# Reshaping an antibody against a DUF7352 protein

The starting design was an antibody Fv set against an acidic, partly hydrophobic surface of a DUF7352 domain-containing protein from Emilbogenvirinae. All structures and binding effects here are predictions, and none were measured.

Target: MTDNHTIWKFTILVEDEVEIAIRHGKFVRWLPHGDAVLRHQQIDGLQIDEHVIELWAVVEPHPGVVERRTVHVRGTGHPLGHVGEHIATLRDGIFVWHVFDQVPPTPRRLGSSKPDPRDVNPLASR

Starting design: VH: EVQLVESGGDLVKPGGSLKLSCAASGFTDGNPRESWVRQTPDKRLEWVATIRGYDGKIYYPDTVKGRFTISRDNAKNTLYLQMSSLKSEDTAMYYCTRGQGFGGGYKRPFGYWGQGTSVTVSS VL: NIMMTQSPSSLAVSAGEKVTMNCKSSQSLLLSLNQKNYLAWYQQKPGQSPKLLIYWASKRQSGVPDRFTGSGSGTDFTLTISSVQTEDLAVYYCHQDFLNTPHTFGGGTKLEIK

Antibody residues carry H: (heavy) or L: (light), numbered sequentially along each chain; target residues have no prefix.

The heavy chain made salt bridges to E50, D49 and D16, while H:Y54 lay against H51, D92, F95 and W97. The light chain gripped E15 with L:K36 and L:Y38, and covered L13, I43, L46 and I48 with hydrophobic side chains. Each design was built on and compared with the template, the best design up to that point.

## H:R52->Y, H:G104->Y and H:Y106->I

This design ranked lower. H:R52 in CDR-H2 had paired with E50 and bonded to the D49 backbone. In CDR-H3, H:G104 had grazed W97, and H:Y106 had met V14 and the H51 backbone. The variant could not be placed reliably, so lost charge and added bulk are only possible explanations.

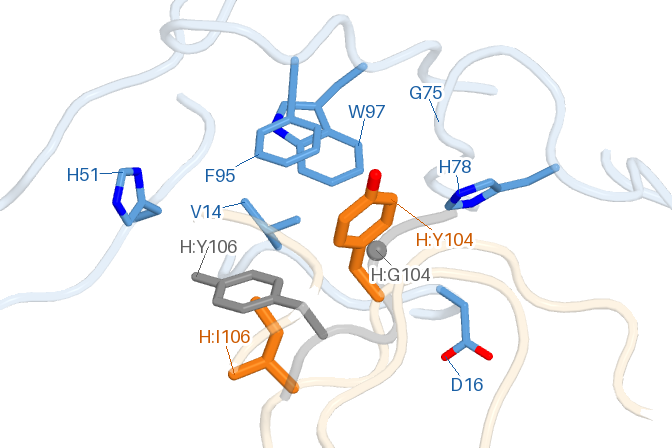
H:G104->Y and H:Y106->I near V14, H51 and W97, with old side chains gray, new ones orange and target residues blue. Dashes in these pictures mark polar contacts in a single prediction; the discussion ignores those that don't recur across predictions.

## H:G103->S and H:K107->R

These CDR-H3 substitutions left the ranking about level. Serine lost the glycine's backbone hydrogen bond to H78 and only brushed D16 and V73. Arginine preserved the lysine's E50 salt bridge and E15 contact, as might be expected when the charge is kept.

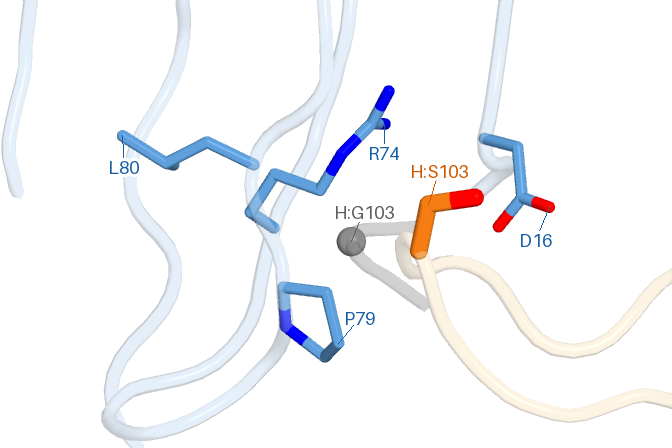
H:G103->S near D16, R74 and P79, with the old binder laid onto the new pose.

## L:N34->K and L:K36->M

The ranking fell sharply with this CDR-L1 pair. L:N34 had been marginal, but L:K36 had formed a salt bridge with E15 and a hydrogen bond to the E17 backbone. Methionine cannot stand in for that charged tip, a plausible cost, although no dependable pose emerged to check it.

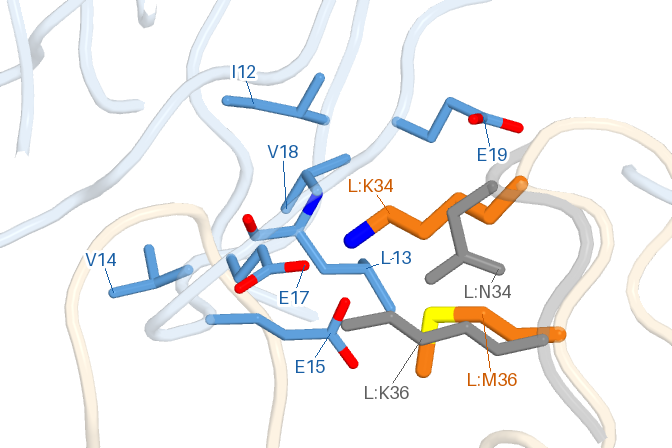
L:N34->K and L:K36->M near L13, E15 and E17, with the variant laid onto the earlier pose.

## H:Y106->F, L:S32->K and L:L33->G

The design ranked about the same as the template. Phenylalanine gave up the hydrogen bond to H51 but lay against V14 and W97. In CDR-L1, lysine kept only the backbone bond to D44, and glycine shed the leucine's packing on T11, L13 and I43. A new bond from H:Y59 to D49 may have offset some losses.

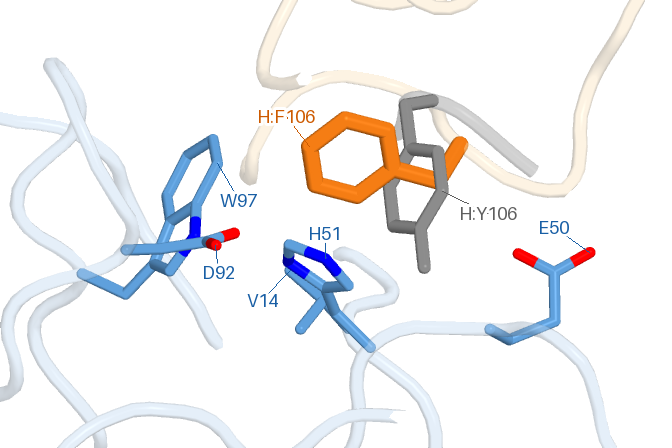
H:Y106->F near V14, H51 and W97.

## H:N31->F, H:G53->R and H:F102->W

This combination ranked higher and became the template. H:R53 in CDR-H2 rested against F95, which glycine had hardly reached, and H:F31 in CDR-H1 came just within reach of the same ring. In CDR-H3, tryptophan leaned on H78, where phenylalanine had met P79. Larger side chains may have covered these rings better, but their separate contributions are unknown.

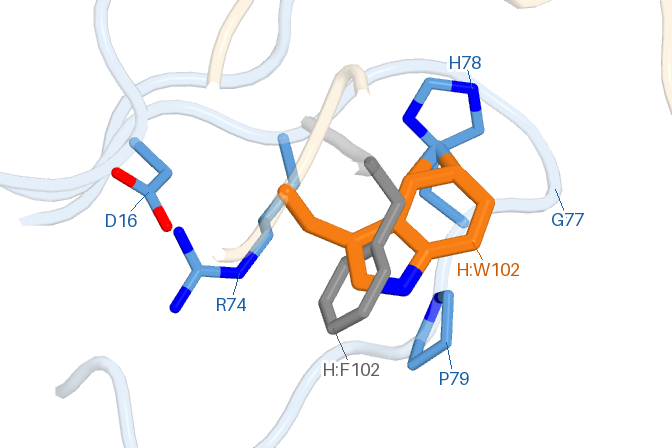
H:F102->W near R74, H78 and P79.

## L:Y38->V, L:K59->E and L:L99->V

These substitutions ranked lower. Valine lost L:Y38's hydrogen bond and packing with E15, and reversing the charge of L:K59 in CDR-L2 ended its salt bridge to E17. L:V99 still met I48. The pose shifted and L:K36 also let go of E15 and E17, suggesting that these light-chain contacts supported one another.

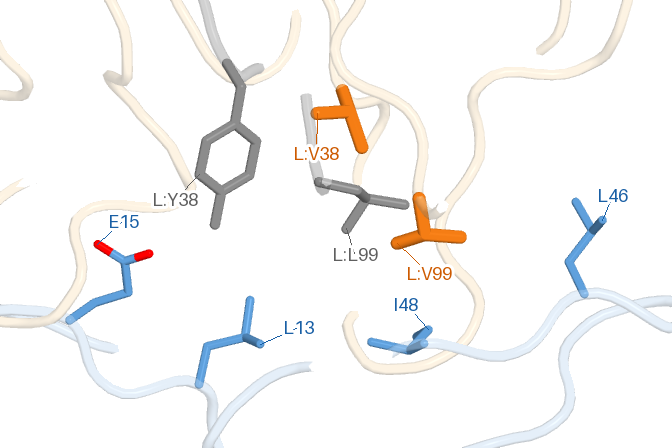
L:L99->V and L:Y38->V near E15, L46 and I48.

## L:L31->G and L:Y38->R

This CDR-L1 pair ranked below the template. Glycine removed a faint contact with L13. Arginine formed a salt bridge with E15 in place of the tyrosine's hydrogen bond and packing. The ring's fit may have mattered more than added charge, though the glycine could also have loosened the loop.

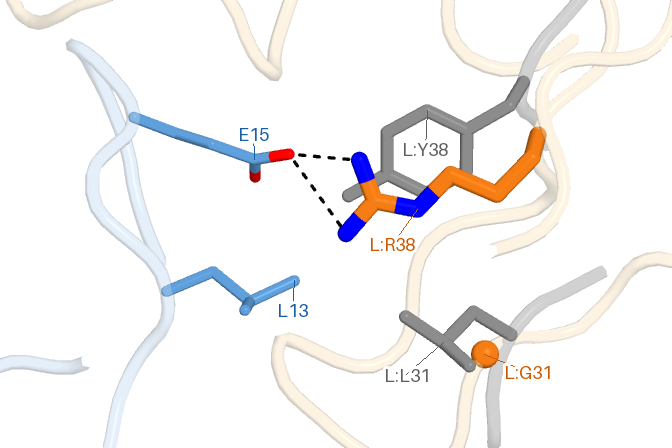
L:Y38->R and L:L31->G near L13 and E15.

## H:Y54->K, H:D55->P and L:L33->F

A far lower ranking followed. Lysine left the tyrosine's place on H51 and F95 for I94, and proline lost a slight H51 contact. The pose moved, and H:R52 lost its salt bridge, by then with D49. L:F33 spread beyond L13 to T11, I12, I43 and L123, but that apparently did not make up for the disturbance in CDR-H2.

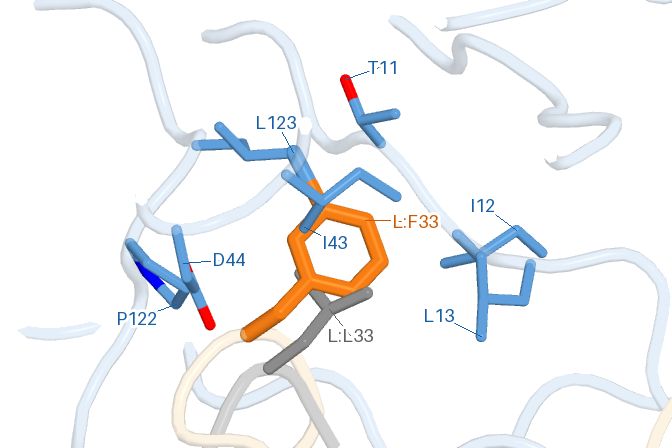
L:L33->F near T11, I12, L13, I43 and L123.

## H:D29->F and L:F98->L

The pair ranked higher, and both substitutions were carried forward. In CDR-H1, aspartate had only skimmed F95, whereas phenylalanine settled against G77 and H78. Leucine in CDR-L3 kept the L46 contact, while L:L31 gained packing on I43 and L:L99 on L46. A better hydrophobic fit in either chain could explain the gain.

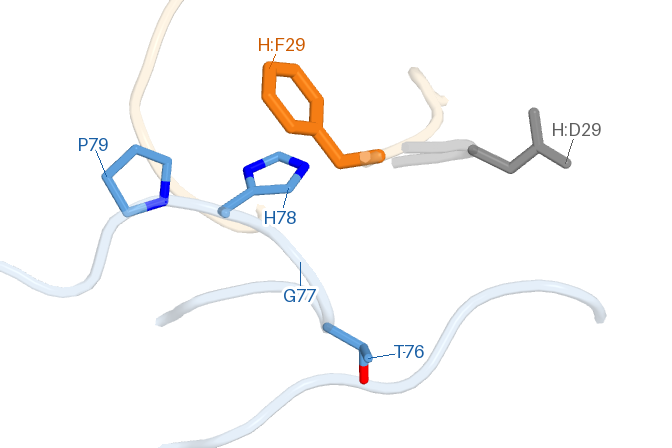
H:D29->F beside T76, G77, H78 and P79.

## H:Y54->R and H:Y106->K

This design ranked much lower. H:R54 kept contact with H51 and F95, adding a hydrogen bond to H51 and a salt bridge to D92. H:K106 lost the tyrosine's packing and hydrogen bond with E50 and scarcely reached D16. The new salt bridge did not rescue the design; perhaps the surroundings of H:54 suited a neutral ring better.

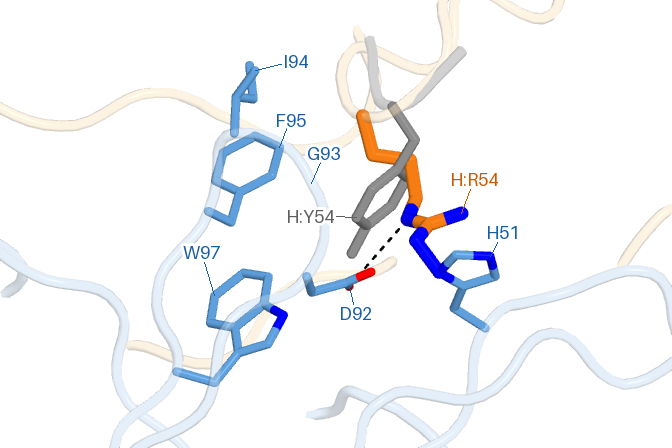
H:Y54->R near H51, D92, F95 and W97.

## H:F29->R, L:N34->P and L:K36->N

The ranking dropped steeply, and the pose was too uncertain to interpret. The substitutions removed the ring against G77 and H78, L:N34's hydrogen bond to E15, and the lysine linking E15 and E17. Both designs that replaced L:K36 fared poorly, but both also altered L:N34.

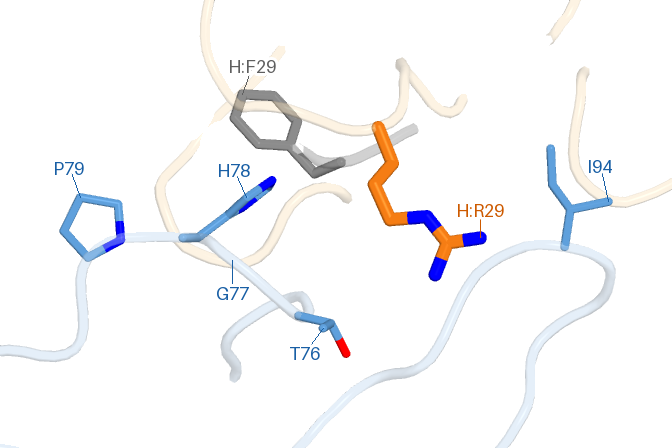
H:F29->R near G77, H78 and P79.

## H:R33->Y, H:K107->Q and L:N100->G

These substitutions ranked higher, giving a new template. Tyrosine in CDR-H1 hydrogen-bonded to E50 in place of the arginine's salt bridge. H:K107 had by now lost steady contact, and glutamine nestled against E15. Glycine in CDR-L3 pared several glancing contacts back to Q47. Neutral polar groups seemingly sufficed here, although the contacts do not clearly explain the gain.

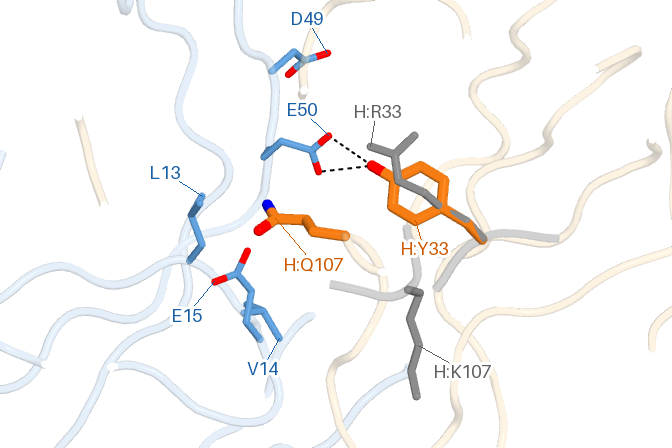
H:K107->Q and H:R33->Y near E15 and E50, with the old binder laid onto the new pose.

## H:R52->Q, H:G103->K and L:G100->Q

The result ranked far below the template. H:Q52 lost the arginine's salt bridge and backbone hydrogen bond with D49, while H:K103 kept the backbone bond to D16. L:Q100 gained contacts with Q47, D49 and E50, but H:Y106 came away from E50. Losing the arginine is a likely cost, though it was never replaced alone.

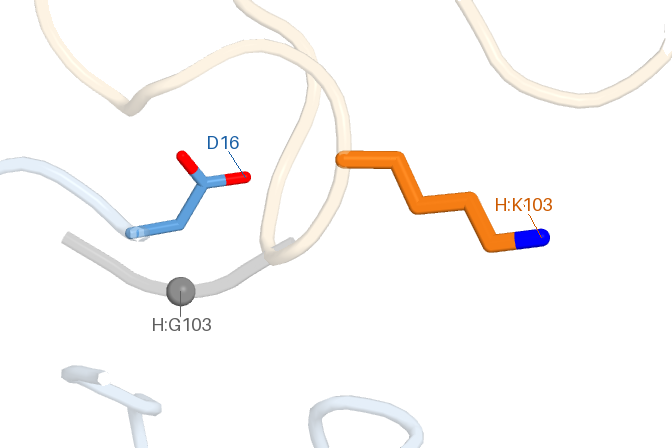
H:G103->K beside D16, with the old binder laid onto the new pose.

## H:G105->T and H:Y106->S

The ranking was essentially unchanged, and the template stayed. Threonine fitted against V14, V73 and W97 and bonded to D16, where glycine had only grazed V14. Serine traded the tyrosine's E50 packing for V14 contact and a backbone hydrogen bond. Gains and losses in CDR-H3 may have cancelled.

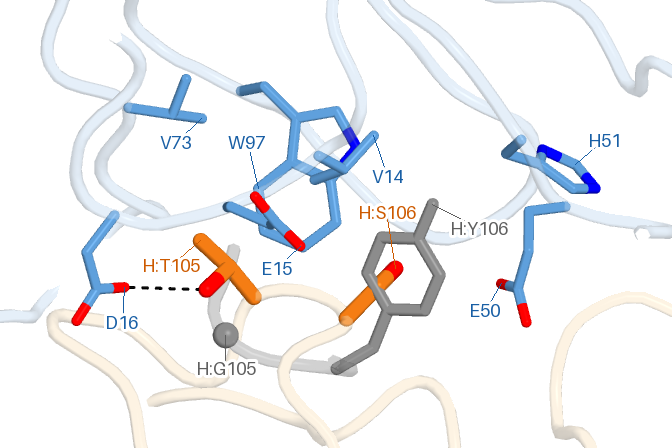
H:G105->T and H:Y106->S near V14, D16, E50, V73 and W97.

## What the target wants

The best design ranked far higher than the start and had a confidently predicted interface. It carried H:D29->F, H:N31->F, H:R33->Y, H:G53->R, H:F102->W, H:K107->Q, L:F98->L and L:N100->G.

Final design: VH: EVQLVESGGDLVKPGGSLKLSCAASGFTFGFPYESWVRQTPDKRLEWVATIRRYDGKIYYPDTVKGRFTISRDNAKNTLYLQMSSLKSEDTAMYYCTRGQGWGGGYQRPFGYWGQGTSVTVSS VL: NIMMTQSPSSLAVSAGEKVTMNCKSSQSLLLSLNQKNYLAWYQQKPGQSPKLLIYWASKRQSGVPDRFTGSGSGTDFTLTISSVQTEDLAVYYCHQDLLGTPHTFGGGTKLEIK

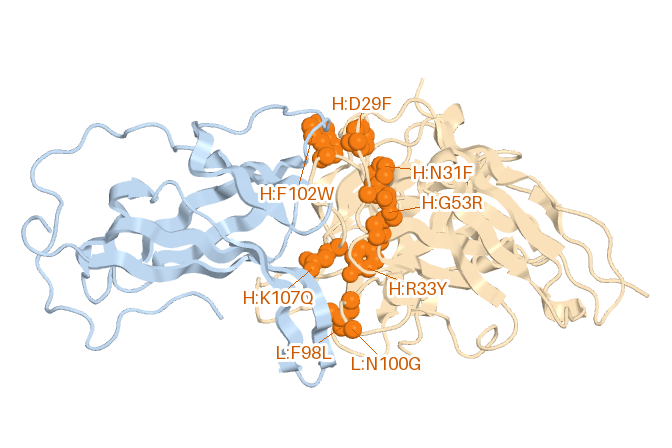
The final complex, with the target pale blue, the binder pale orange and side chains that differ from the start as orange spheres.

With substitutions always made in groups, preferences at single positions remain inferences. The predictions favor positive charges at H:R52 for D49 and at L:K36 and L:K59 for E15 and E17, with L:Y38 also holding E15. H:R108 and the CDR-H3 backbone engaged D16 in the final model. Neutral H:Y33 and H:Q107 served well against E50 and E15.

The predictions also favor aromatic cover: H:F29 on G77 and H78, H:Y54 on H51 and F95, and H:W102 on D16 and R74. H:R53 suited I94 and F95, and light-chain leucines suited L13, I43, L46 and I48. H:106 accepted phenylalanine or serine alongside other changes.

They argue against removing H:R52 or L:K36, reversing the charge of L:K59, or trading H:Y54 or L:Y38 for a basic residue just because an acidic one lies nearby.